# Designing a minibinder for an SbtR-like regulator domain

The target is the transcriptional regulator SbtR-like C-terminal domain-containing protein from Virgisporangium aliadipatigenens.

Target sequence: MEADMTGQLEQLTSDVVALTKERDAGKALGDFFVKLVLHHPEEATFAASGEDSSLRQALAVLLQRAQRGGTMRKDIGVDDLLLLAVGAVAAVGHAGEDESARRRTVTVFRDGLKGRRLSRGR

Starting binder sequence: MKSLKELLIDAFGKLPQPVRPFGDALISIIESSDGPDDELREEIEELLEEAPDPVKEAFRDVMRRAA

Predicted starting complex, target first:
């Protein structure tokens, strides 16, 4: 059972680029985070490995736009976002097939991205 | 007669891999912008803080030509 990682990463990248047109970048990023964790955990883990990738580059723009809009916390970068995604993947994995527990778990992680620190610092 | 938006879209659309997705995301933002050019330039400059060097250079080239 092998996934087409390259093709999935390209599609996810295209999805993120299209999301930068959304008026509410924070909502778009949050919705993408949920999709990534629940439906693309292998791609999340690959992107978080620290290697430069198309998905990371597109996410960097969307995150920065969401932070500029004031709906996402400003003290994180794309590396932090992806670390949180991997953490959420692991947490969701422990919920097994309990779909409501999986949704609650990823939703708590997503909500942690919301802006509470609007300072210039990290 | 090209506007700042048209110049930026053209420059970012010619970026090579692996940086093309960053440029594509900036194009998406530029296309959705309805504010004055000065505010757009400032937004792009802020987004470029973490951008790969080829993306920053493309922006600088546009700014030099527009001057």
């Amino acid at each position: 059972m092998e996934a087409d990682m390259t093709g999935q990463l390209e599609q996810l990248t295209s999805d993120v680029v299209a999301l930068t047109k959304e008026r509410d970048a924070g909502k778009a990023l949050g919705d993408f985070f949920v999709k990534l964790v629940l439906h693309h955990p292998e791609e999340a883990t690959f992107a978080a490995s620290g290697e430069d990738s198309s998905l990371r580059q597109a996410l960097a723009v969307l995150l920065q736009r969401a932070q500029r809009g004031g709906t996402m916390r400003k003290d994180i970068g794309v590396d932090d976002l992806l670390l949180l995604a991997v953490g959420a993947v692991a947490a969701v994995g422990h919920a097994g097939e309990d779909e409501s527990a999986r949704r609650r778990t990823v939703t708590v992680f997503r909500d942690g991205l919301k802006g509470r620190r609007l300072s210039r610092g990290r | 007669m090209k506007s700042l938006k048209e110049l930026l879209i053209d420059a970012f659309g010619k970026l090579p891999q692996p940086v093309r997705p960053f440029g594509d995301a900036l194009i998406s933002i530029i296309e959705s912008s309805d504010g004055p050019d000065d505010e757009l330039r400032e937004e792009i400059e802020e987004l470029l803080e973490e951008a790969p060097d080829p993306v920053k250079e493309a922006f600088r080239d546009v700014m030099r030509r527009a001057a």

All structures and binding effects described here are computed predictions, and none was measured in an experiment.

1. Ile29→Val shortened a side chain in the binder's second helix that lay against the target's Thr20 and Arg65. The variant ranked about level with the parent sequence and was not kept. Valine still reached Arg65 but lost Thr20, while the binder's Leu26 and Leu47 met target Val61, perhaps making up the difference.

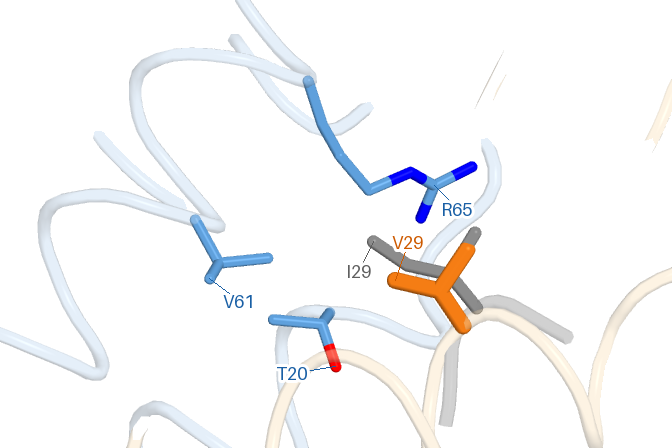
Ile29→Val beside target Thr20, Val61 and Arg65, with the old side chain gray, the new one orange and target residues blue. Throughout, dashed lines are the polar contacts of just the one model drawn; a bond that most other predictions lack is treated as absent in the text.

2. Phe22→His replaced a ring in the second helix that rested on the target's Gln57 and Val61. Predicted affinity decreased, and the parent sequence stayed. The variant could not be placed reliably on the target. Histidine is much more polar than phenylalanine and probably makes a poor neighbor for Val61.

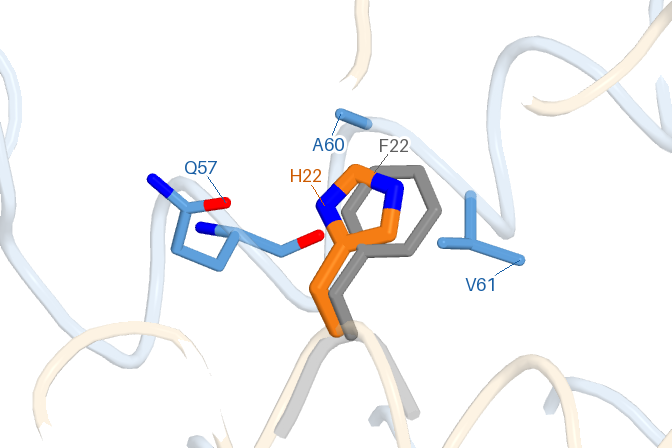
Phe22→His with target Gln57, Ala60 and Val61.

3. Ser28→Gly removed a second-helix side chain that touched the target's Lys21 and hydrogen-bonded to its Thr20 and the backbone of its Val17 and Lys21. The ranking was essentially unchanged, so serine remained. Glycine only grazed Thr20 and Lys21, suggesting that those hydrogen bonds added little overall.

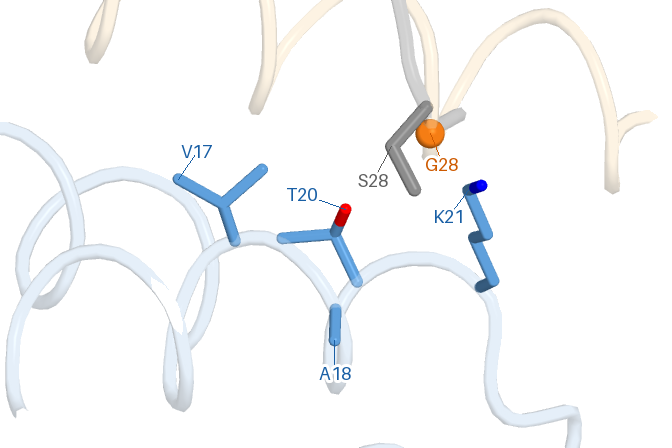
Ser28→Gly with target Val17, Ala18, Thr20 and Lys21.

4. Asp24→Phe put an aromatic ring on the second helix where aspartate had leaned on the target's Val17. The modelled interface deteriorated, and the substitution was dropped. No dependable binding arrangement emerged. A ring might seem a natural partner for valine, but it may have been too bulky here.

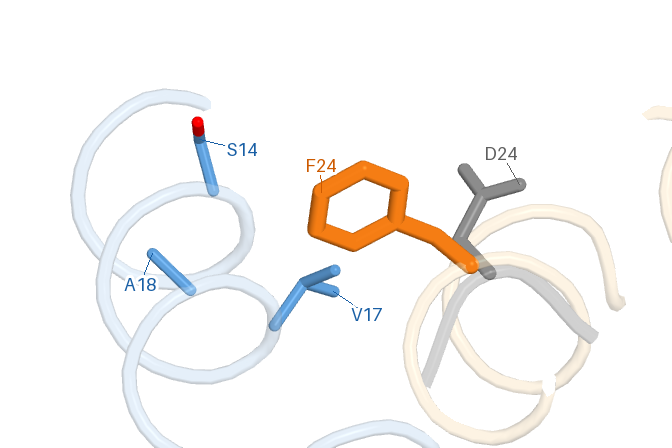
Asp24→Phe, laid onto the parent's pose, with target Ser14, Val17 and Ala18.

5. Leu47→Ile moved the branch point of a third-helix side chain that contacted the target's Gln64. Predicted affinity increased, and this variant became the parent sequence. Isoleucine lay against target Val61 instead, probably gaining from the exchange of a polar partner for a hydrophobic one.

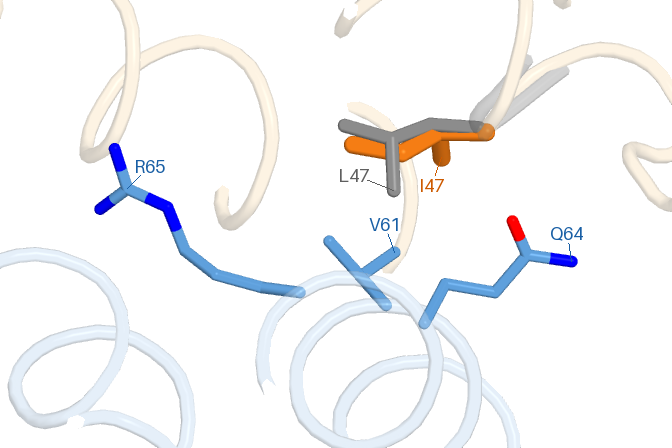
Leu47→Ile with target Val61, Gln64 and Arg65.

6. Ser28→Asn came with Ile47→Leu. The serine had touched the target's Val17 and Lys21 and hydrogen-bonded to Thr20 and the Val17 backbone, while the isoleucine had met target Val61. The pair ranked lower and was discarded. Asparagine preserved the hydrogen bonds, but leucine returned to Gln64. Undoing the previous gain could explain the decline, leaving asparagine's own effect uncertain.

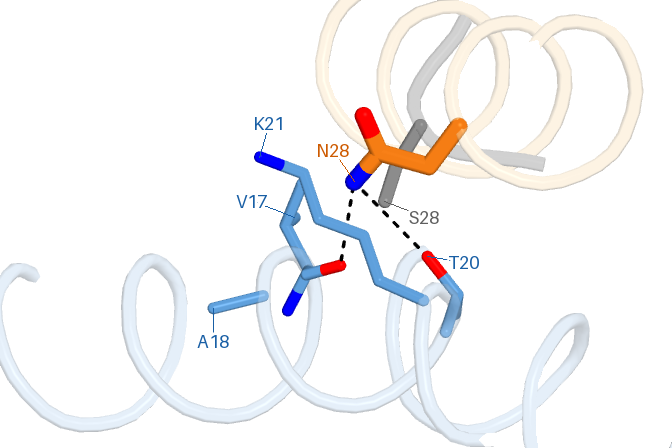
Ser28→Asn with target Val17, Ala18, Thr20 and Lys21.

7. Ser28→Val exchanged the same serine, with its hydrogen bonds to the target's Thr20 and Val17 backbone, for a small nonpolar residue. The modelled interface improved, and valine was carried forward. It made no hydrogen bonds but nestled against target Val17 and Lys21. Hydrophobic contact with these residues apparently outweighed the lost polar interactions.

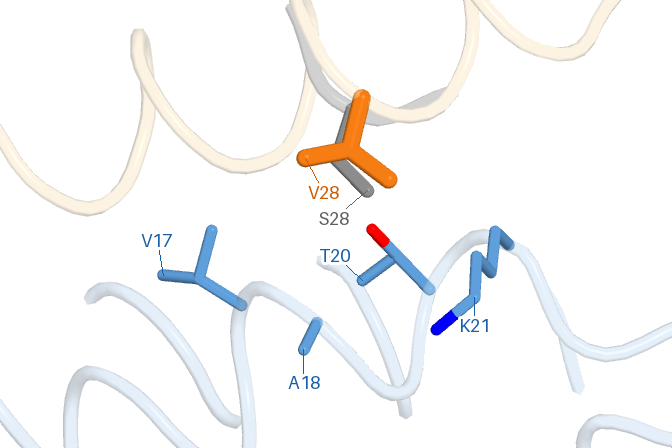
Ser28→Val with target Val17, Ala18, Thr20 and Lys21.

8. Val19→Leu enlarged a residue in the loop before the second helix, where valine only brushed the target's Gln57. Predicted affinity fell sharply, so valine stayed. The variant had no trustworthy placement on the target. Such a faint contact cannot explain the loss, though leucine may have disturbed the loop's shape.

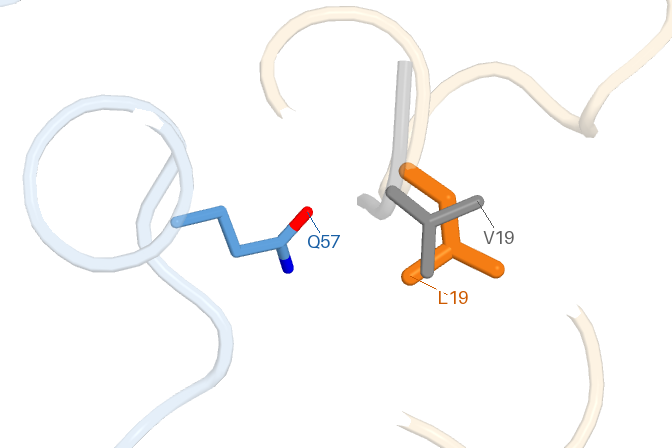
Val19→Leu with target Gln57.

9. Ile29→Thr was paired with Glu46→Gly in the third helix. The isoleucine had contacted the target's Thr20 and Arg65, and the glutamate had formed a salt bridge with its Arg68. This variant ranked far lower and was set aside. Its position on the target was uncertain. Reduced hydrophobic contact, the missing charge or a helix loosened by glycine could each have contributed.

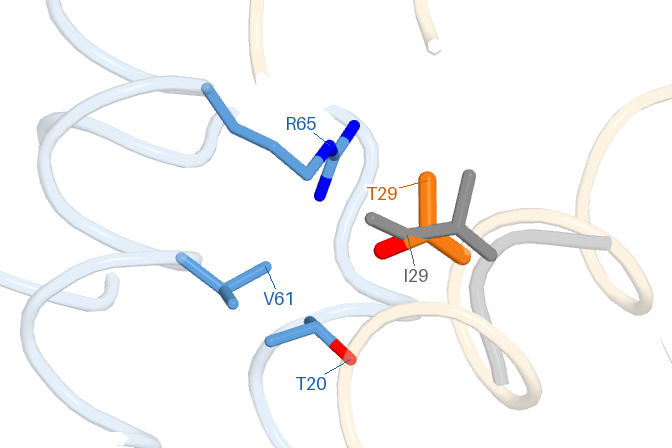
Ile29→Thr with target Thr20, Val61 and Arg65.

10. Gln17→Ile, Pro18→Leu, Glu46→Met and Glu50→Arg were made together. In the binder's loops, Pro18 had touched target Asp52, while Gln17 and Glu50 skimmed target Ser54 and Gln64, respectively; Glu46 had paired with target Arg68. The modelled interface deteriorated badly, and none was retained. No credible complex emerged. Removing acids and adding arginine near an arginine-bearing target helix may have hurt, but the loop substitutions could equally be responsible.

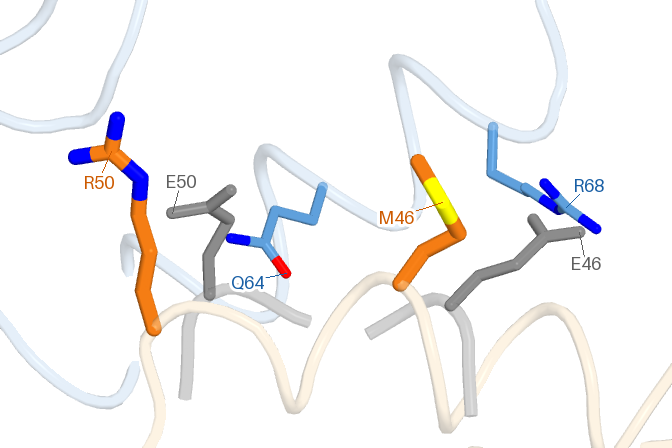
Glu46→Met and Glu50→Arg with target Gln64 and Arg68.

11. Glu43→Lys reversed a charge in the third helix, where glutamate had formed a salt bridge with the target's Arg65 and lain along its Arg68. Predicted affinity decreased steeply, and the parent sequence stood. The variant found no convincing pose, most likely because lysine turned attraction to these arginines into repulsion.

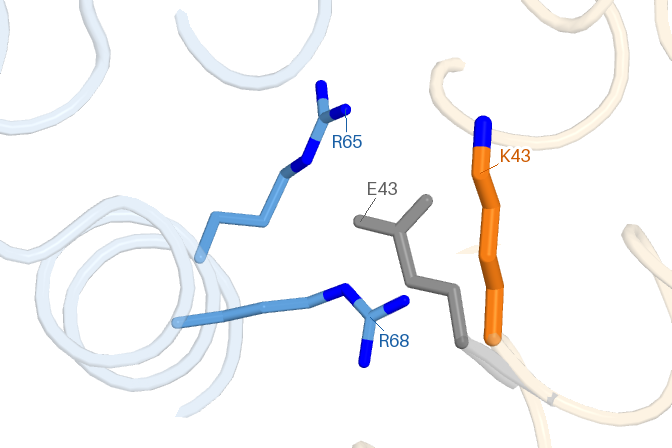
Glu43→Lys, laid onto the parent's pose, with target Arg65 and Arg68.

12. Phe22→Met accompanied Glu46→Trp. The phenylalanine had covered the target's Gln57, Ala60 and Val61, and the glutamate had paired with its Arg68. The variant ranked higher and became the parent sequence. Methionine kept Gln57 and Val61, while tryptophan spread across target Gln64, Gln67, Arg68 and Lys74, hydrogen-bonding to Gln64's side chain and backbone. A broad ring suits these long side chains and may have more than replaced the salt bridge, although neither substitution was tested alone.

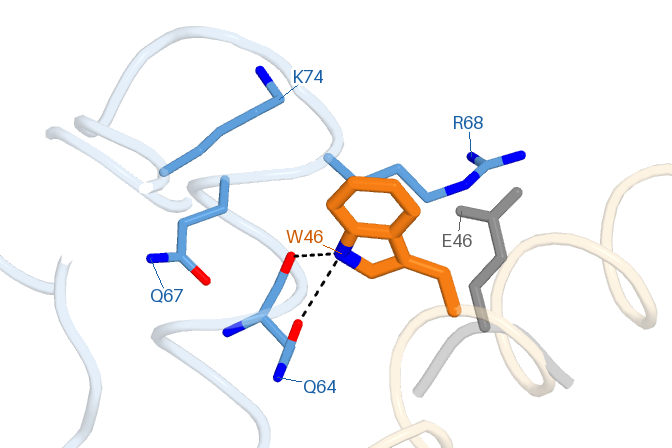
Glu46→Trp with target Gln64, Gln67, Arg68 and Lys74.

13. Val28→Ser restored the original residue at a site where valine now touched only the target's Lys21. The modelled interface deteriorated, so valine was retained. Serine recovered its hydrogen bonds to target Thr20 and the Val17 backbone but lost Lys21. As in variant 7, nonpolar contact seemed the more valuable.

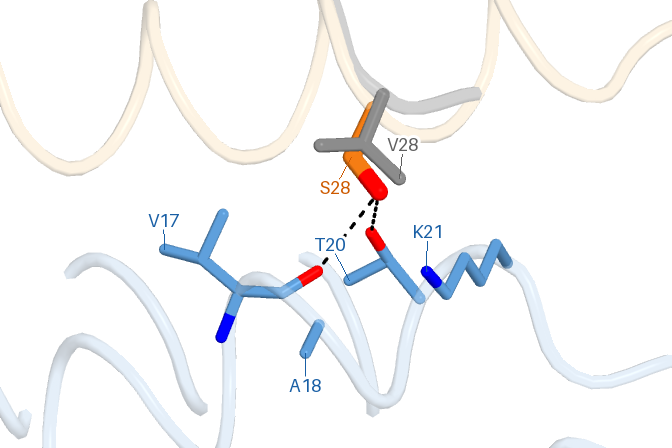
Val28→Ser with target Val17, Ala18, Thr20 and Lys21.

14. Pro21→Ala replaced a proline at the start of the second helix that contacted the target's Thr13, Ser54 and Gln57. Predicted affinity increased, and alanine joined the parent sequence. It touched only Ser54, but the binder's Gln17 gained a hydrogen bond to that residue and its Pro18 reached target Ser53. Removing the rigid ring may have let the adjoining loop settle closer.

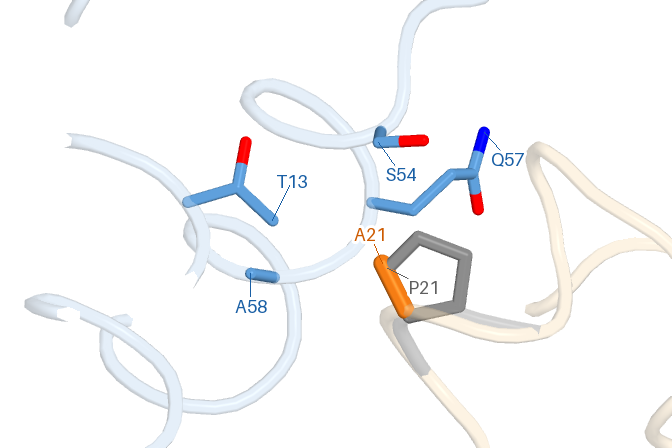
Pro21→Ala with target Thr13, Ser54, Gln57 and Ala58.

15. Asp24→Ile and Val28→Thr altered residues a helical turn apart, which had rested on the target's Val17 and Lys21, respectively. The combination ranked much lower and went no further. It could not be positioned with any certainty. Alongside variant 4, this hints that position 24 dislikes bulky hydrophobic residues, though threonine may share responsibility.

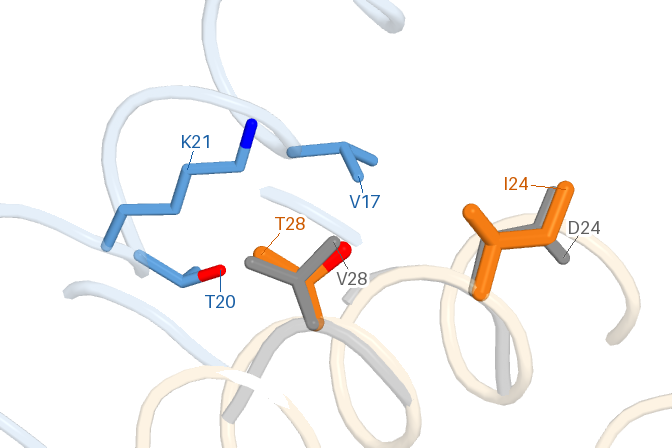
Asp24→Ile and Val28→Thr with target Val17, Thr20 and Lys21.

16. Pro18→Ser, Val28→Ser, Ile29→Val and Glu42→Asp arrived together. On the target, Pro18 had touched Asp52 and Ser53, Val28 had met Lys21, Ile29 had contacted Thr20 and Arg65, and Glu42 had only just reached Arg68. The modelled interface improved, and all were carried forward. Ser18, Ala21 and Met22 of the binder now made backbone hydrogen bonds with target Gln57. Ser28 regained its hydrogen bonds while keeping Lys21, and positions 29 and 42 retained their partners. Since serine at 28 alone had ranked lower and valine at 29 had been neutral, the loop's new fit is a plausible but unproven cause.

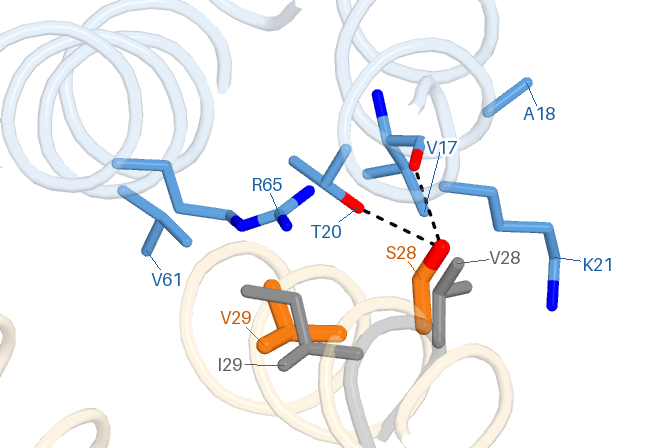
Val28→Ser and Ile29→Val with target Val17, Ala18, Thr20, Lys21, Val61 and Arg65.

17. Ala21→Met was combined with Val29→Ala. The alanine had sat against the target's Ser54 and Gln57, and the valine against its Thr20 and Arg65. Predicted affinity decreased, leaving the parent sequence in place. Methionine additionally reached target Thr13, while Ala29 gained a backbone hydrogen bond to Thr20 but lost Arg65. Crowding at 21 or too little bulk at 29 could account for the result.

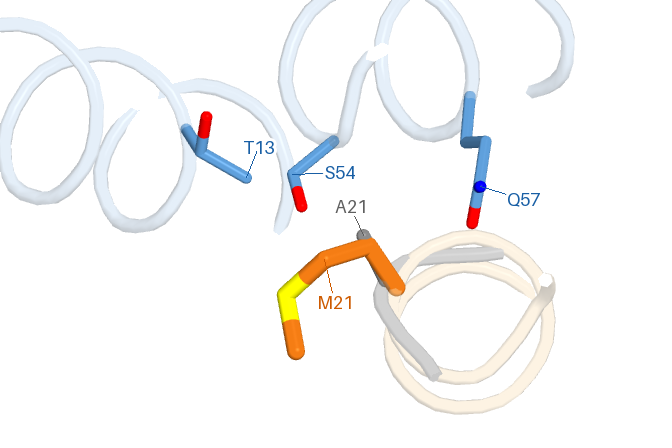
Ala21→Met with target Thr13, Ser54 and Gln57.

18. Ala21→Gly, Asp24→Glu, Glu31→Thr and Glu43→Val spanned the second and third helices. Ala21 had touched target Ser54 and Gln57, Asp24 had met target Val17, and Glu31 and Glu43 had formed salt bridges with target Lys21 and Arg65, respectively. The variant ranked far lower and was not adopted. Gly21 and Glu24 stayed in contact, but both salt bridges vanished, as did the hydrogen bonds from the binder's Trp46 to target Gln64. These losses probably mattered, even though the binder's Glu39 picked up Arg65.

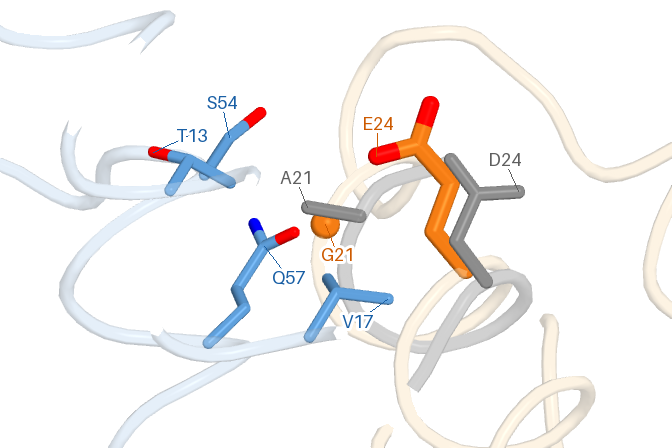
Ala21→Gly and Asp24→Glu with target Thr13, Val17, Ser54 and Gln57.

19. Ser28→Tyr placed a large ring where serine had touched the target's Val17 and Lys21 and hydrogen-bonded to Thr20 and the Val17 backbone. The modelled interface deteriorated markedly, and serine stayed. Tyrosine lay across target Val17, Ala18 and Lys21 without those bonds. Because glycine and valine had managed without them, excess bulk is the likelier explanation.

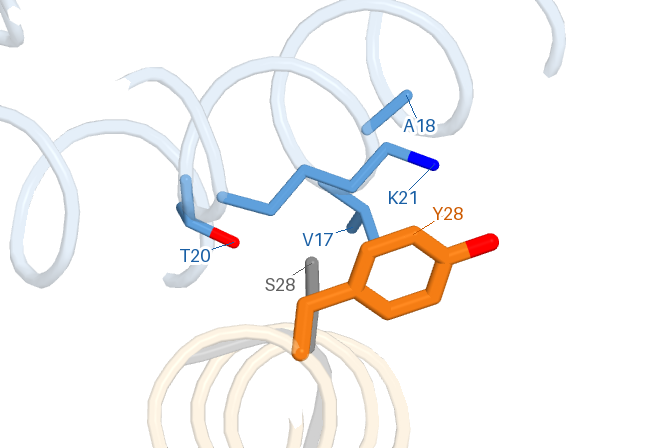
Ser28→Tyr with target Val17, Ala18, Thr20 and Lys21.

Variant 16 was the best overall, ranking far above the starting design with a confidently predicted interface. It carried Pro18→Ser, Pro21→Ala, Phe22→Met, Ile29→Val, Glu42→Asp, Glu46→Trp and Leu47→Ile.

Final binder sequence: MKSLKELLIDAFGKLPQSVRAMGDALISVIESSDGPDDELRDEIEWILEEAPDPVKEAFRDVMRRAA

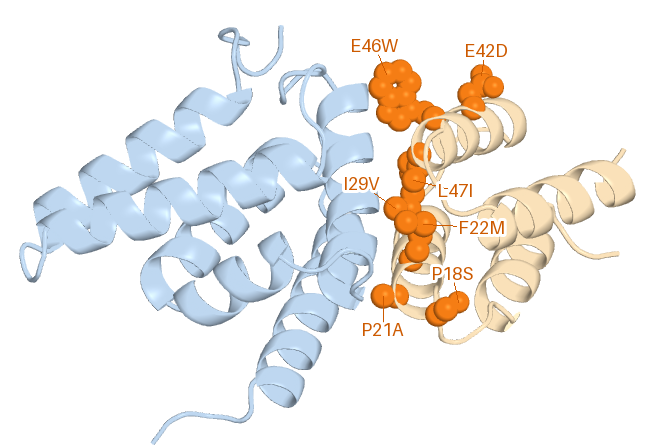
The final complex, with the target pale blue, the binder pale orange and side chains that differ from the start as orange spheres.

The predictions favor a binder whose second helix presents compact side chains to the target's Val17, Thr20 and Lys21. Binder position 28 suits valine or serine, depending on its surroundings, while 24 suits aspartate and 29 valine or isoleucine. Near target Gln57, the favored arrangement has Ser18, Ala21 and a hydrophobic residue at 22 making backbone hydrogen bonds, with Val19 preserved.

On the binder's third helix, the models favor isoleucine at 47 against target Val61 and an acid at 43 facing target Arg65 and Arg68. Tryptophan at 46, covering target Gln64, Gln67, Arg68 and Lys74, and glutamate at 31, paired with target Lys21, also belong to the best design, though neither was isolated. The predictions argue against a positive charge at 43, large rings at 24 or 28, histidine at 22 and leucine at 19.